# Mutations in an antibody Fv directed at a SUKH-3 domain-containing protein

The target was a SUKH-3 domain-containing protein from a Clostridiaceae bacterium.

Target sequence: MNQNTINRLLYAGWHHNRKININSIKQKYNQIGLEMPNNVEQFLIEFGMIKIDAPDKKYYDVDFNPFKAIGDYFDSDYFRECLIEYGVNDMVYPIGEARQSNLIVLMTEQNVFYCFTDGCLVKVGDCIEDMLDCLVGECRKEEIILN

Starting Fv, numbered sequentially along each chain: VH: EVQLVESGGGLIQPGGSLRLSCAASGLTIRHHAMSWVRQAPGKGLEWVSVIRSRDLTYYADSVKGRFTISRDNSKNTLYLQMNSLRAEDTAVYYCARGFDFFDSWGQGTLVTVSS VL: DIQMTQSPSSLSASVGDRVTITCQASQDIFIDLNWYQQKPGKAPKLLIYDADNLYTGVPSRFSGSGSGTDFTFTISSLQPEDIATYYCQQSDNYPKTFGQGTRLEIK

Computed backbone of the complex, before any changes:
Amino acid sequence: MNQNTINRLLYAGWHHNRKININSIKQKYNQIGLEMPNNVEQFLIEFGMIKIDAPDKKYYDVDFNPFKAIGDYFDSDYFRECLIEYGVNDMVYPIGEARQSNLIVLMTEQNVFYCFTDGCLVKVGDCIEDMLDCLVGECRKEEIILN
Amino acid sequence: EVQLVESGGGLIQPGGSLRLSCAASGLTIRHHAMSWVRQAPGKGLEWVSVIRSRDLTYYADSVKGRFTISRDNSKNTLYLQMNSLRAEDTAVYYCARGFDFFDSWGQGTLVTVSS
Amino acid sequence: DIQMTQSPSSLSASVGDRVTITCQASQDIFIDLNWYQQKPGKAPKLLIYDADNLYTGVPSRFSGSGSGTDFTFTISSLQPEDIATYYCQQSDNYPKTFGQGTRLEIK
């Protein structure tokens, strides 16, 4: 990870051995018909409920809050239908929001990370570190997926 | 290939109503933000309205309360209901895909509001 | 509303010239600025999004730069098919607003 990424995570309350209780998040997933995969569970134990504020326009905010990502609107059939248009057939799991709640952050069972809104699909990492460098450090360029 | 085809333009008197349609092929409008953008003759572009996921809608101040954006997903068609039309609404109306940037456009349909 | 001011309103240039068009926002819009080309009687075509990203299929002679309030659009070597009106558009906030346009002609 880039040092700016690490610094912003530390400032937001992350540390290398962070673990949180995610039982309420798992219950929320079950309520919407999702069963949390192990890799999503491990991600949320370490990074869940961290909000990285962007007090100026140089950086965008990221909020790893699955409750906000799910909200009242989450529809897994809708997201699957959208992602299939782009050739992404994997199941996706909501882990947070980015850019002032304009983008939902999605994670697959294979540690691939996307941001999505309204037909705009962006790949932001193939591993946790690349995703964090992209969304938090803003030192790795995202990949817009065009259909 | 994405294709957007507008229809429903014409000549209407001030105070009248008109409904524009935008038939889409090569994309599923349910999955995309869809916008209307207009251009008065000889003038620049003006964003009019967008319908986003879960049917969230936004409007330019100049049309709020008079225009309604909607879509029929079973017909893959976007609509713009225009009420209380004014002379300044005279423009070519484009249907476009997007909310931030507009990467697919129709050919437009002309609306003329004149006595 | 965020006002977008383009300069110049029109210009003429020769084939092979470097052409520069500027766009100024009435407030800080970060990089949320797009550029469009519109040929007479045709719909606009997206060229550049988010200040400096070339849209798929757009020739590399087109480029953009800037952040904050001041943005620049450049054609590195003008071609005859580049005769058009060019528009900037901000996407930072609703309503999404366009510049008044710059008409480009070949001498």
């Amino acid at each position: 990870m880039n040092q700016n990424t690490i610094n912003r995570l530390l400032y937001a309350g992350w540390h290398h051995n962070r673990k949180i209780n995610i039982n309420s998040i798992k219950q929320k997933y079950n309520q919407i018909g999702l069963e949390m995969p192990n890799n999503v569970e491990q991600f949320l134990i370490e990074f869940g409920m961290i909000k990285i504020d962007a007090p100026d326009k140089k950086y965008y905010d990221v909020d790893f809050n699955p409750f906000k990502a799910i909200g009242d609107y989450f529809d897994s059939d809708y997201f699957r239908e959208c992602l299939i248009e782009y050739g992404v057939n994997d199941m996706v799991y909501p882990i947070g929001e980015a850019r002032q709640s304009n983008l939902i952050v999605l994670m697959t069972e294979q540690n691939v990370f996307y941001c999505f809104t309204d037909g705009c699909l962006v790949k932001v990492g193939d591993c946790i570190e690349d995703m964090l460098d992209c969304l938090v450090g803003e030192c790795r360029k995202e990949e817009i997926i065009l259909n | 290939e994405v294709q957007l085809v507008e229809s429903g333009g014409g000549l209407i008197q001030p105070g009248g109503s008109l409904r524009l349609s935008c038939a889409a092929s090569g994309l599923t409008i349910r999955h995309h933000a869809m916008s209307w953008v207009r251009q008065a003759p000889g003038k620049g572009l003006e964003w009019v309205s967008v319908i986003r996921s879960r049917d969230l809608t936004y409007y330019a101040d100049s049309v709020k309360g008079r225009f309604t954006i909607s879509r029929d997903n079973s017909k893959n068609t976007l609509y713009l209901q225009m009420n209380s039309l004014r002379a300044e609404d005279t423009a070519v109306y484009y249907c476009a895909r997007g909310f931030d940037f507009f990467d697919s456009w129709g050919q437009g349909t002309l609306v003329t509001v004149s006595s | 509303d965020i006002q977008m001011t383009q300069s110049p309103s029109s210009l003429s240039a020769s084939v092979g010239d470097r052409v520069t068009i500027t766009c100024q926002a009435s407030q800080d819009i970060f990089i949320d600025l797009n550029w469009y080309q519109q040929k007479p009687g045709k719909a606009p075509k997206l060229l550049i999004y988010d200040a400096d990203n070339l849209y798929t299929g757009v020739p590399s002679r087109f480029s953009g730069s800037g952040s904050g309030t001041d943005f620049t659009f450049t054609i590195s070597s003008l071609q005859p098919e580049d005769i058009a009106t060019y528009y900037c558009q901000q996407s930072d906030n609703y309503p999404k607003t366009f510049g008044q346009g710059t008409r480009l002609e070949i001498k």

All structures and binding effects were computed predictions, not measurements.

## VH Ala33Gly + Arg52Ser + Arg97Glu

VH Ala33 lay against target Asp118, sharing a backbone hydrogen bond. VH Arg52 formed a salt bridge with that aspartate and hydrogen-bonded to target Thr117, while VH Arg97 grazed target Asn147. For predicted binding, these mutations were highly detrimental. No reliable pose emerged, perhaps because Asp118 lost its charged partner.

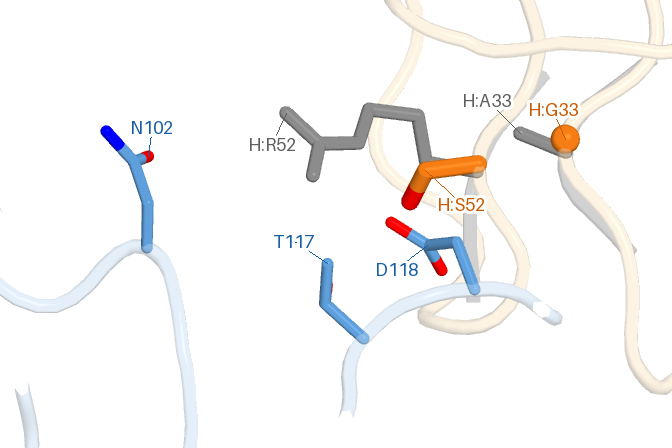
VH Arg52Ser and Ala33Gly, overlaid on the parent's pose near target Asn102, Thr117 and Asp118, with old side chains gray, new ones orange and target residues blue. The close-ups each come from a single predicted structure, whose polar contacts are dashed; some don't hold up in repeat predictions, and the text doesn't count them.

## VH Ala33Pro + VL Asp28Glu + VL Asn53Phe

This step replaced VH Ala33, beside target Asp118; VL Asp28, which brushed target Lys57; and VL Asn53, hydrogen-bonded to target Lys141. Predicted binding was greatly diminished, and the Fv could not be placed with confidence. Proline lacks a backbone NH and may have disrupted the pairing with Asp118.

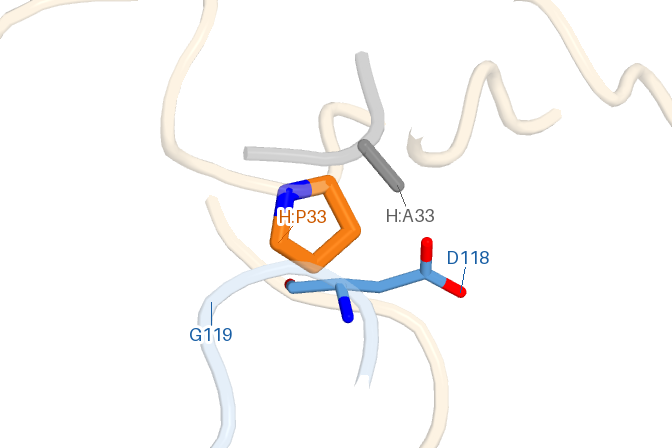
VH Ala33Pro near target Asp118 and Gly119.

## VH Phe102Leu + VL Asn53Arg

VH Phe102 had no stable target contact, and VL Asn53 bonded to target Lys141. With these mutations, the modelled association seemed to improve, and the variant became the parent.

VL Arg53 formed a salt bridge with target Glu142 and rested on Ile144, despite the like charge of nearby Lys141. VH Leu102 made no lasting contact, but VH Phe99 gained packing on target Cys120, as did VH Phe101 and VL Tyr49 on Leu146. Either mutation could have contributed.

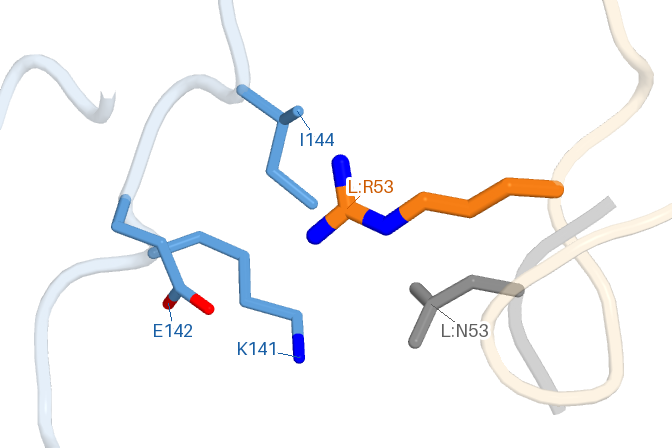
VL Asn53Arg near target Lys141, Glu142 and Ile144.

## VH Arg52Val + VL Asp92Glu

VH Arg52 engaged target Thr117 and Asp118, and VL Asp92 paired with target Lys57. The mutations rendered the Fv far less sticky in the prediction, with no dependable pose. Glutamate preserved its position's charge whereas valine did not, making the lost arginine the likelier cause.

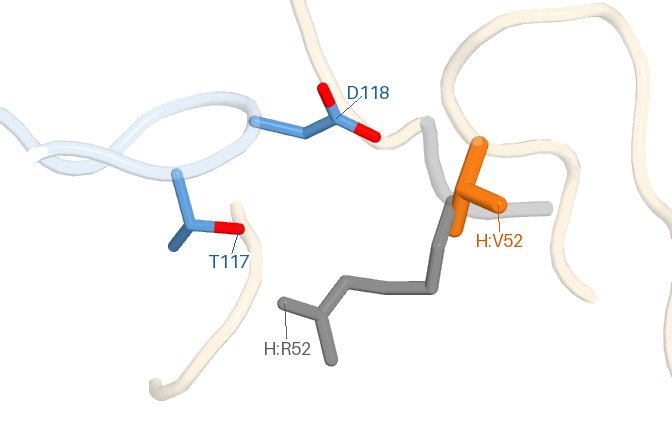
VH Arg52Val near target Thr117 and Asp118.

## VH His32Phe

VH His32, in CDR-H1, hydrogen-bonded to Glu85 on a target helix. In terms of predicted binding, phenylalanine was a large step backward from the parent. The pose became uncertain, plausibly because a phenyl ring cannot donate that hydrogen bond.

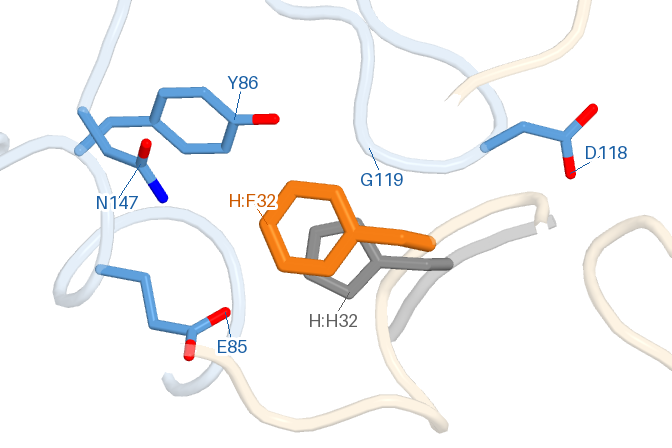
VH His32Phe near target Glu85, Tyr86, Asp118, Gly119 and Asn147.

## VH His31Val + Ala33Gln + Arg97His

VH His31 lay against target Tyr78 and Cys82 and hydrogen-bonded to Glu81, Glu85 and the Gly119 backbone. VH Ala33 now only skimmed target Asp118, and VH Arg97 bonded to target Asn147. If tested, this variant would be expected to fall far behind the parent. It had no credible pose, possibly because valine could not replace histidine's bonds to the glutamates.

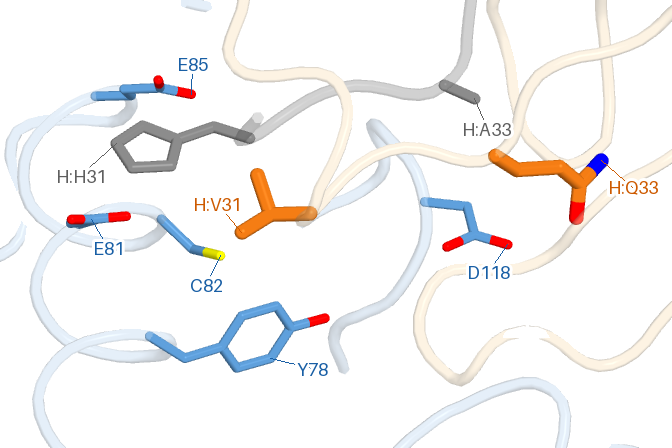
VH His31Val and Ala33Gln near target Tyr78, Glu81, Cys82, Glu85 and Asp118.

## VH Phe99Leu + VL Tyr49Gln

VH Phe99, in CDR-H3, covered target Thr117 and Cys120, while the framework residue VL Tyr49 covered target Ile144 and Leu146. As far as predicted binding went, the pair was strongly detrimental. VH Leu99 merely grazed Asp118 and VL Gln49 grazed Ile144, and hydrogen bonds to target Glu81, Glu85 and Asn147 disappeared. The broad aromatic rings had probably helped to seat the Fv.

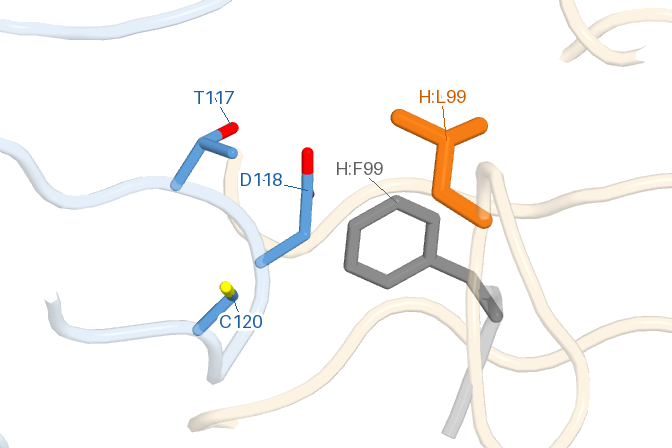
VH Phe99Leu near target Thr117, Asp118 and Cys120.

## VH Asp103Ser

The next mutation concerned VH Asp103, a CDR-H3 residue without persistent target contact. Computed binding was essentially unaffected, and the parent was retained. Serine also stayed clear of the target, which probably explained the indifference.

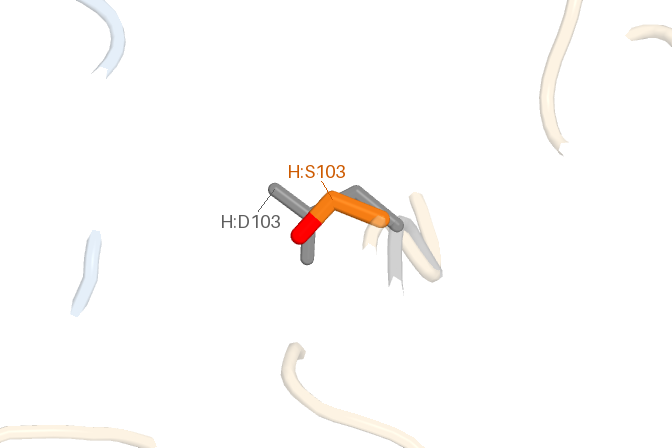
VH Asp103Ser, with no target residue close enough to draw.

## VL Tyr49His + Tyr55His

Both VL tyrosines rested on target Leu146, and Tyr49 also on Ile144. With histidines there, the modelled association seemed to deteriorate sharply. VL His49 scarcely reached Ile144, VL His55 lost steady contact, and VH Phe101 also left Leu146. Smaller, more polar rings apparently suited this hydrophobic patch poorly.

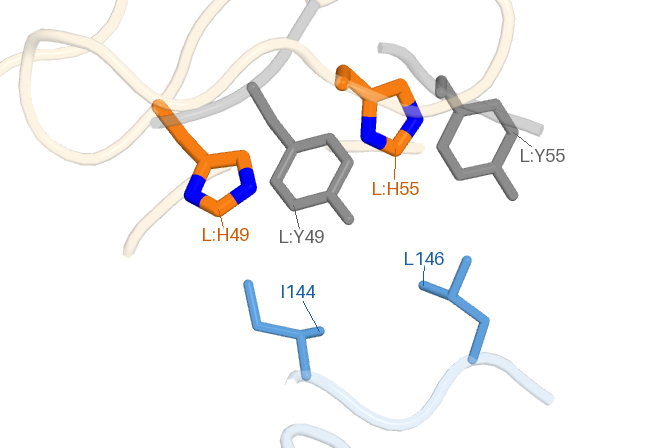
VL Tyr49His and Tyr55His near target Ile144 and Leu146.

## VH Ala33Trp

VH Ala33 made only light contact with target Asp118. Tryptophan rendered the Fv much less sticky in the model, and no trustworthy pose was found. Its bulk probably could not fit so near the target backbone.

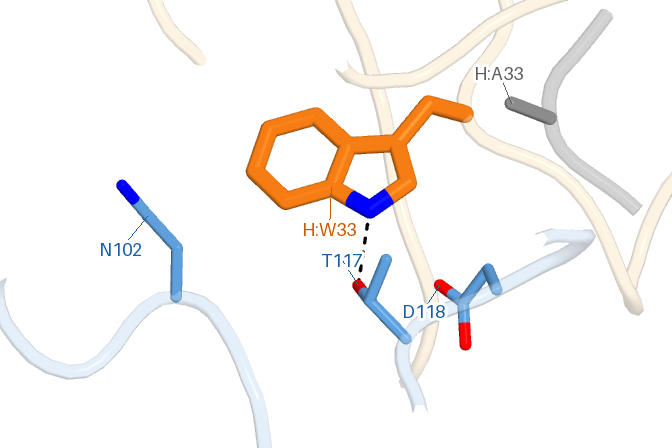
VH Ala33Trp near target Asn102, Thr117 and Asp118.

## VH Ser53Arg + VL Tyr49Lys

VH Ser53, in CDR-H2, touched target Asp118 and bonded to it through its backbone; VL Tyr49 spanned target Ile144 and Leu146. For predicted binding, the pair was a step backward. VH Arg53 kept the backbone bond and reached target Ile104, but VL Lys49 held only Ile144. VH Phe101 and VL Tyr55 also left Leu146, so uncovering that leucine was a likely cost.

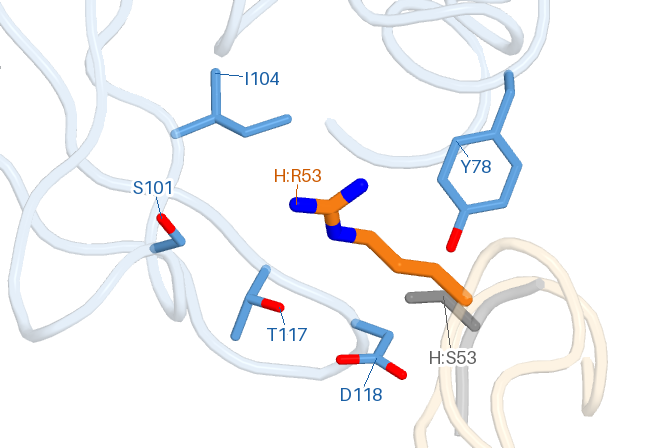
VH Ser53Arg near target Tyr78, Ser101, Ile104, Thr117 and Asp118.

## VH His32Val + Arg52Tyr + Ser53Phe

VH His32 bonded to target Glu85, while VH Arg52 and Ser53 both held target Asp118. In a test, this variant should trail the parent badly, according to the prediction. Its placement was unresolved, perhaps because two acidic target residues lost side-chain partners together.

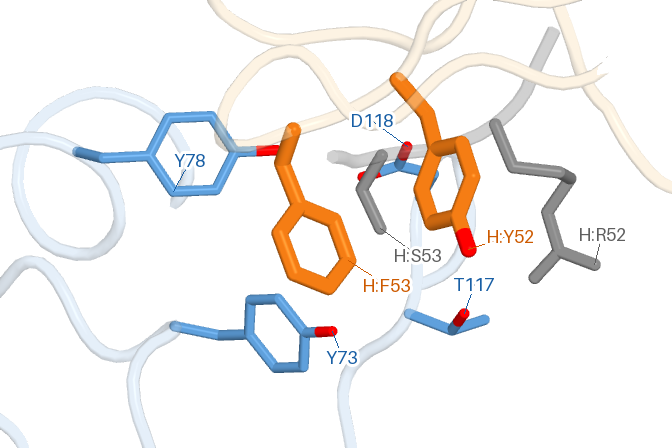
VH Ser53Phe and Arg52Tyr near target Tyr73, Tyr78, Thr117 and Asp118.

## VH Ser53Pro + VL Tyr49Ser + VL Asp92Glu

VH Ser53 bonded to target Asp118, VL Tyr49 covered target Ile144 and Leu146, and VL Asp92 paired with target Lys57. The mutations were severely detrimental to predicted binding and left no convincing pose. Proline's missing NH and the lost tyrosine ring were both plausible causes.

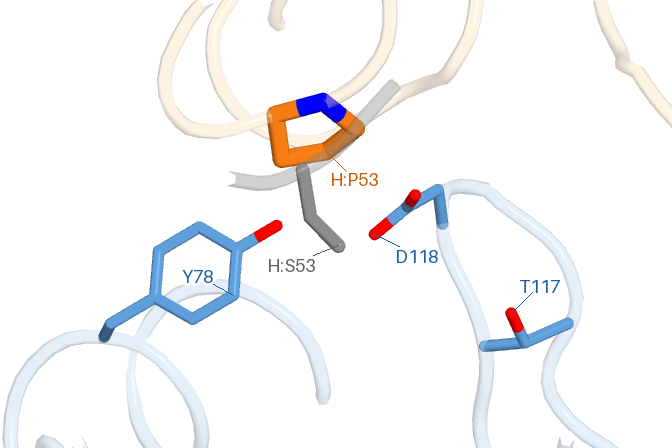
VH Ser53Pro near target Tyr78, Thr117 and Asp118.

## VH Ser53His

Here VH Ser53, which lay against target Asp118, was changed alone. Predicted binding was enhanced, and histidine was carried forward. It preserved the Asp118 contacts while stacking against and hydrogen-bonding to target Tyr78, apparently bridging a loop and a helix that serine was too short to span.

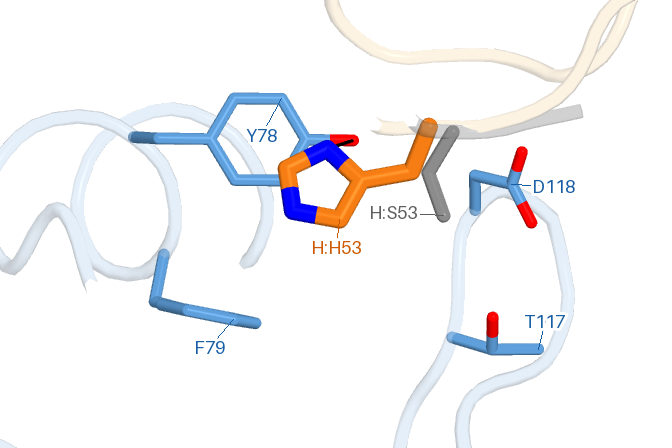
VH Ser53His near target Tyr78, Phe79, Thr117 and Asp118.

## VL Ile29Asp + Phe30Tyr + Asp32Met

In CDR-L1, VL Ile29 brushed target Lys57, Phe30 lay along target Lys57 and Lys58, and Asp32 had no steady partner. With these mutations, the computed association seemed to improve, giving a new parent.

VL Asp29 took over the Lys57 salt bridge from VL Asp92, VL Tyr30 kept the packing on both lysines, and VL Met32 grazed target Arg99. CDR-H1 also gained contacts with target Tyr78 and Gly119. An acid beside this basic loop was chemically reasonable, but no mutation was isolated.

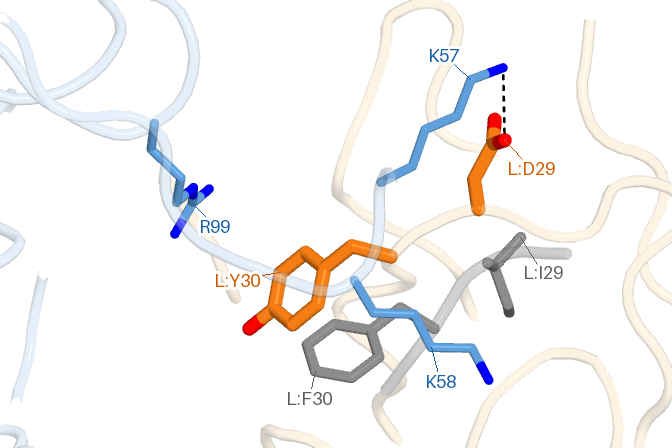
VL Phe30Tyr and Ile29Asp near target Lys57, Lys58 and Arg99.

## VH His53Val

VH His53 rested on target Tyr78 and bonded through its backbone to Asp118. Valine rendered the Fv far less sticky in the prediction. It retained both contacts, so local interactions did not explain the loss. Elsewhere, VH Asp100 lost a salt bridge with target Arg99, and packing on target Gly119 and Ile144 decreased, suggesting that the branched side chain shifted the fit.

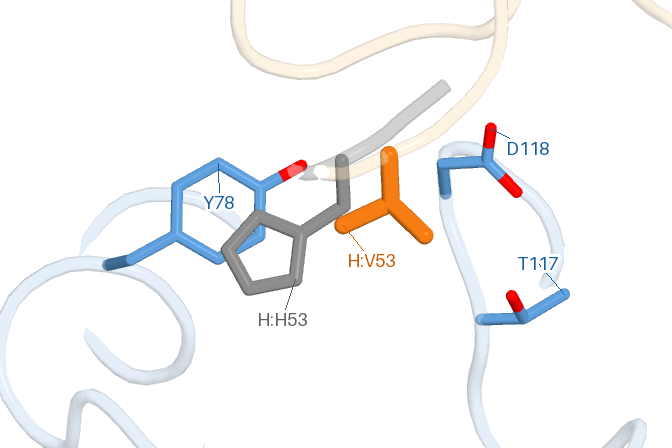
VH His53Val near target Tyr78, Thr117 and Asp118.

## VH His53Arg + VL Arg53Asn

VH His53 contacted target Tyr78 and Asp118, while VL Arg53 engaged target Glu142 and Ile144. In predicted binding, the pair was neither a gain nor a loss, and the parent was kept. VH Arg53 maintained both contacts, VL Asn53 had no stable partner, and VL Asp28 gained a salt bridge with target Lys58. Opposing effects may have cancelled.

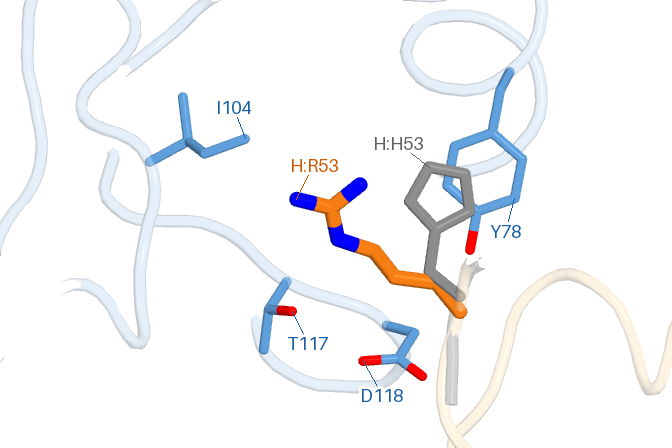
VH His53Arg near target Tyr78, Ile104, Thr117 and Asp118.

## The resulting design and the target's preferences

The best design combined VH Ser53His + Phe102Leu with VL Ile29Asp + Phe30Tyr + Asp32Met + Asn53Arg. It had a confidently modelled interface and was predicted to bind far better than the starting Fv.

Final sequence: VH: EVQLVESGGGLIQPGGSLRLSCAASGLTIRHHAMSWVRQAPGKGLEWVSVIRHRDLTYYADSVKGRFTISRDNSKNTLYLQMNSLRAEDTAVYYCARGFDFLDSWGQGTLVTVSS VL: DIQMTQSPSSLSASVGDRVTITCQASQDDYIMLNWYQQKPGKAPKLLIYDADRLYTGVPSRFSGSGSGTDFTFTISSLQPEDIATYYCQQSDNYPKTFGQGTRLEIK

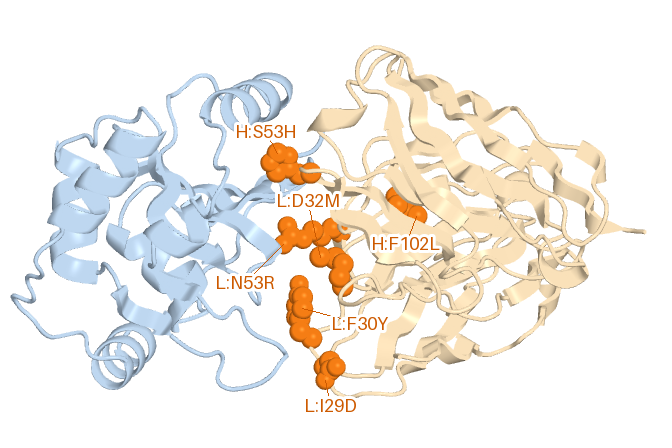
The final complex, with the target pale blue, the Fv pale orange and side chains differing from the start as orange spheres.

The predictions favored hydrogen-bonding or basic partners for the target's acidic residues: VH His31 and His32 at Glu81 and Glu85, and VH Arg52 at Asp118. Beside Asp118, they favored alanine at VH 33 and histidine at VH 53, where it also reached Tyr78. Large aromatics suited the less polar surfaces, with VH Phe99 on Thr117 and Cys120, and VH Phe101, VL Tyr49 and VL Tyr55 over the Ile144 and Leu146 patch. At the edges, VL Asp29 near Lys57 and VL Arg53 near Glu142 came with predicted gains, though only in combinations.

Single mutations argued against tryptophan at VH 33, phenylalanine at VH 32 and valine at VH 53. Combined mutations suggested also avoiding proline beside Asp118, removal of VH His31 or Arg52, and smaller or more polar replacements for the interface aromatics.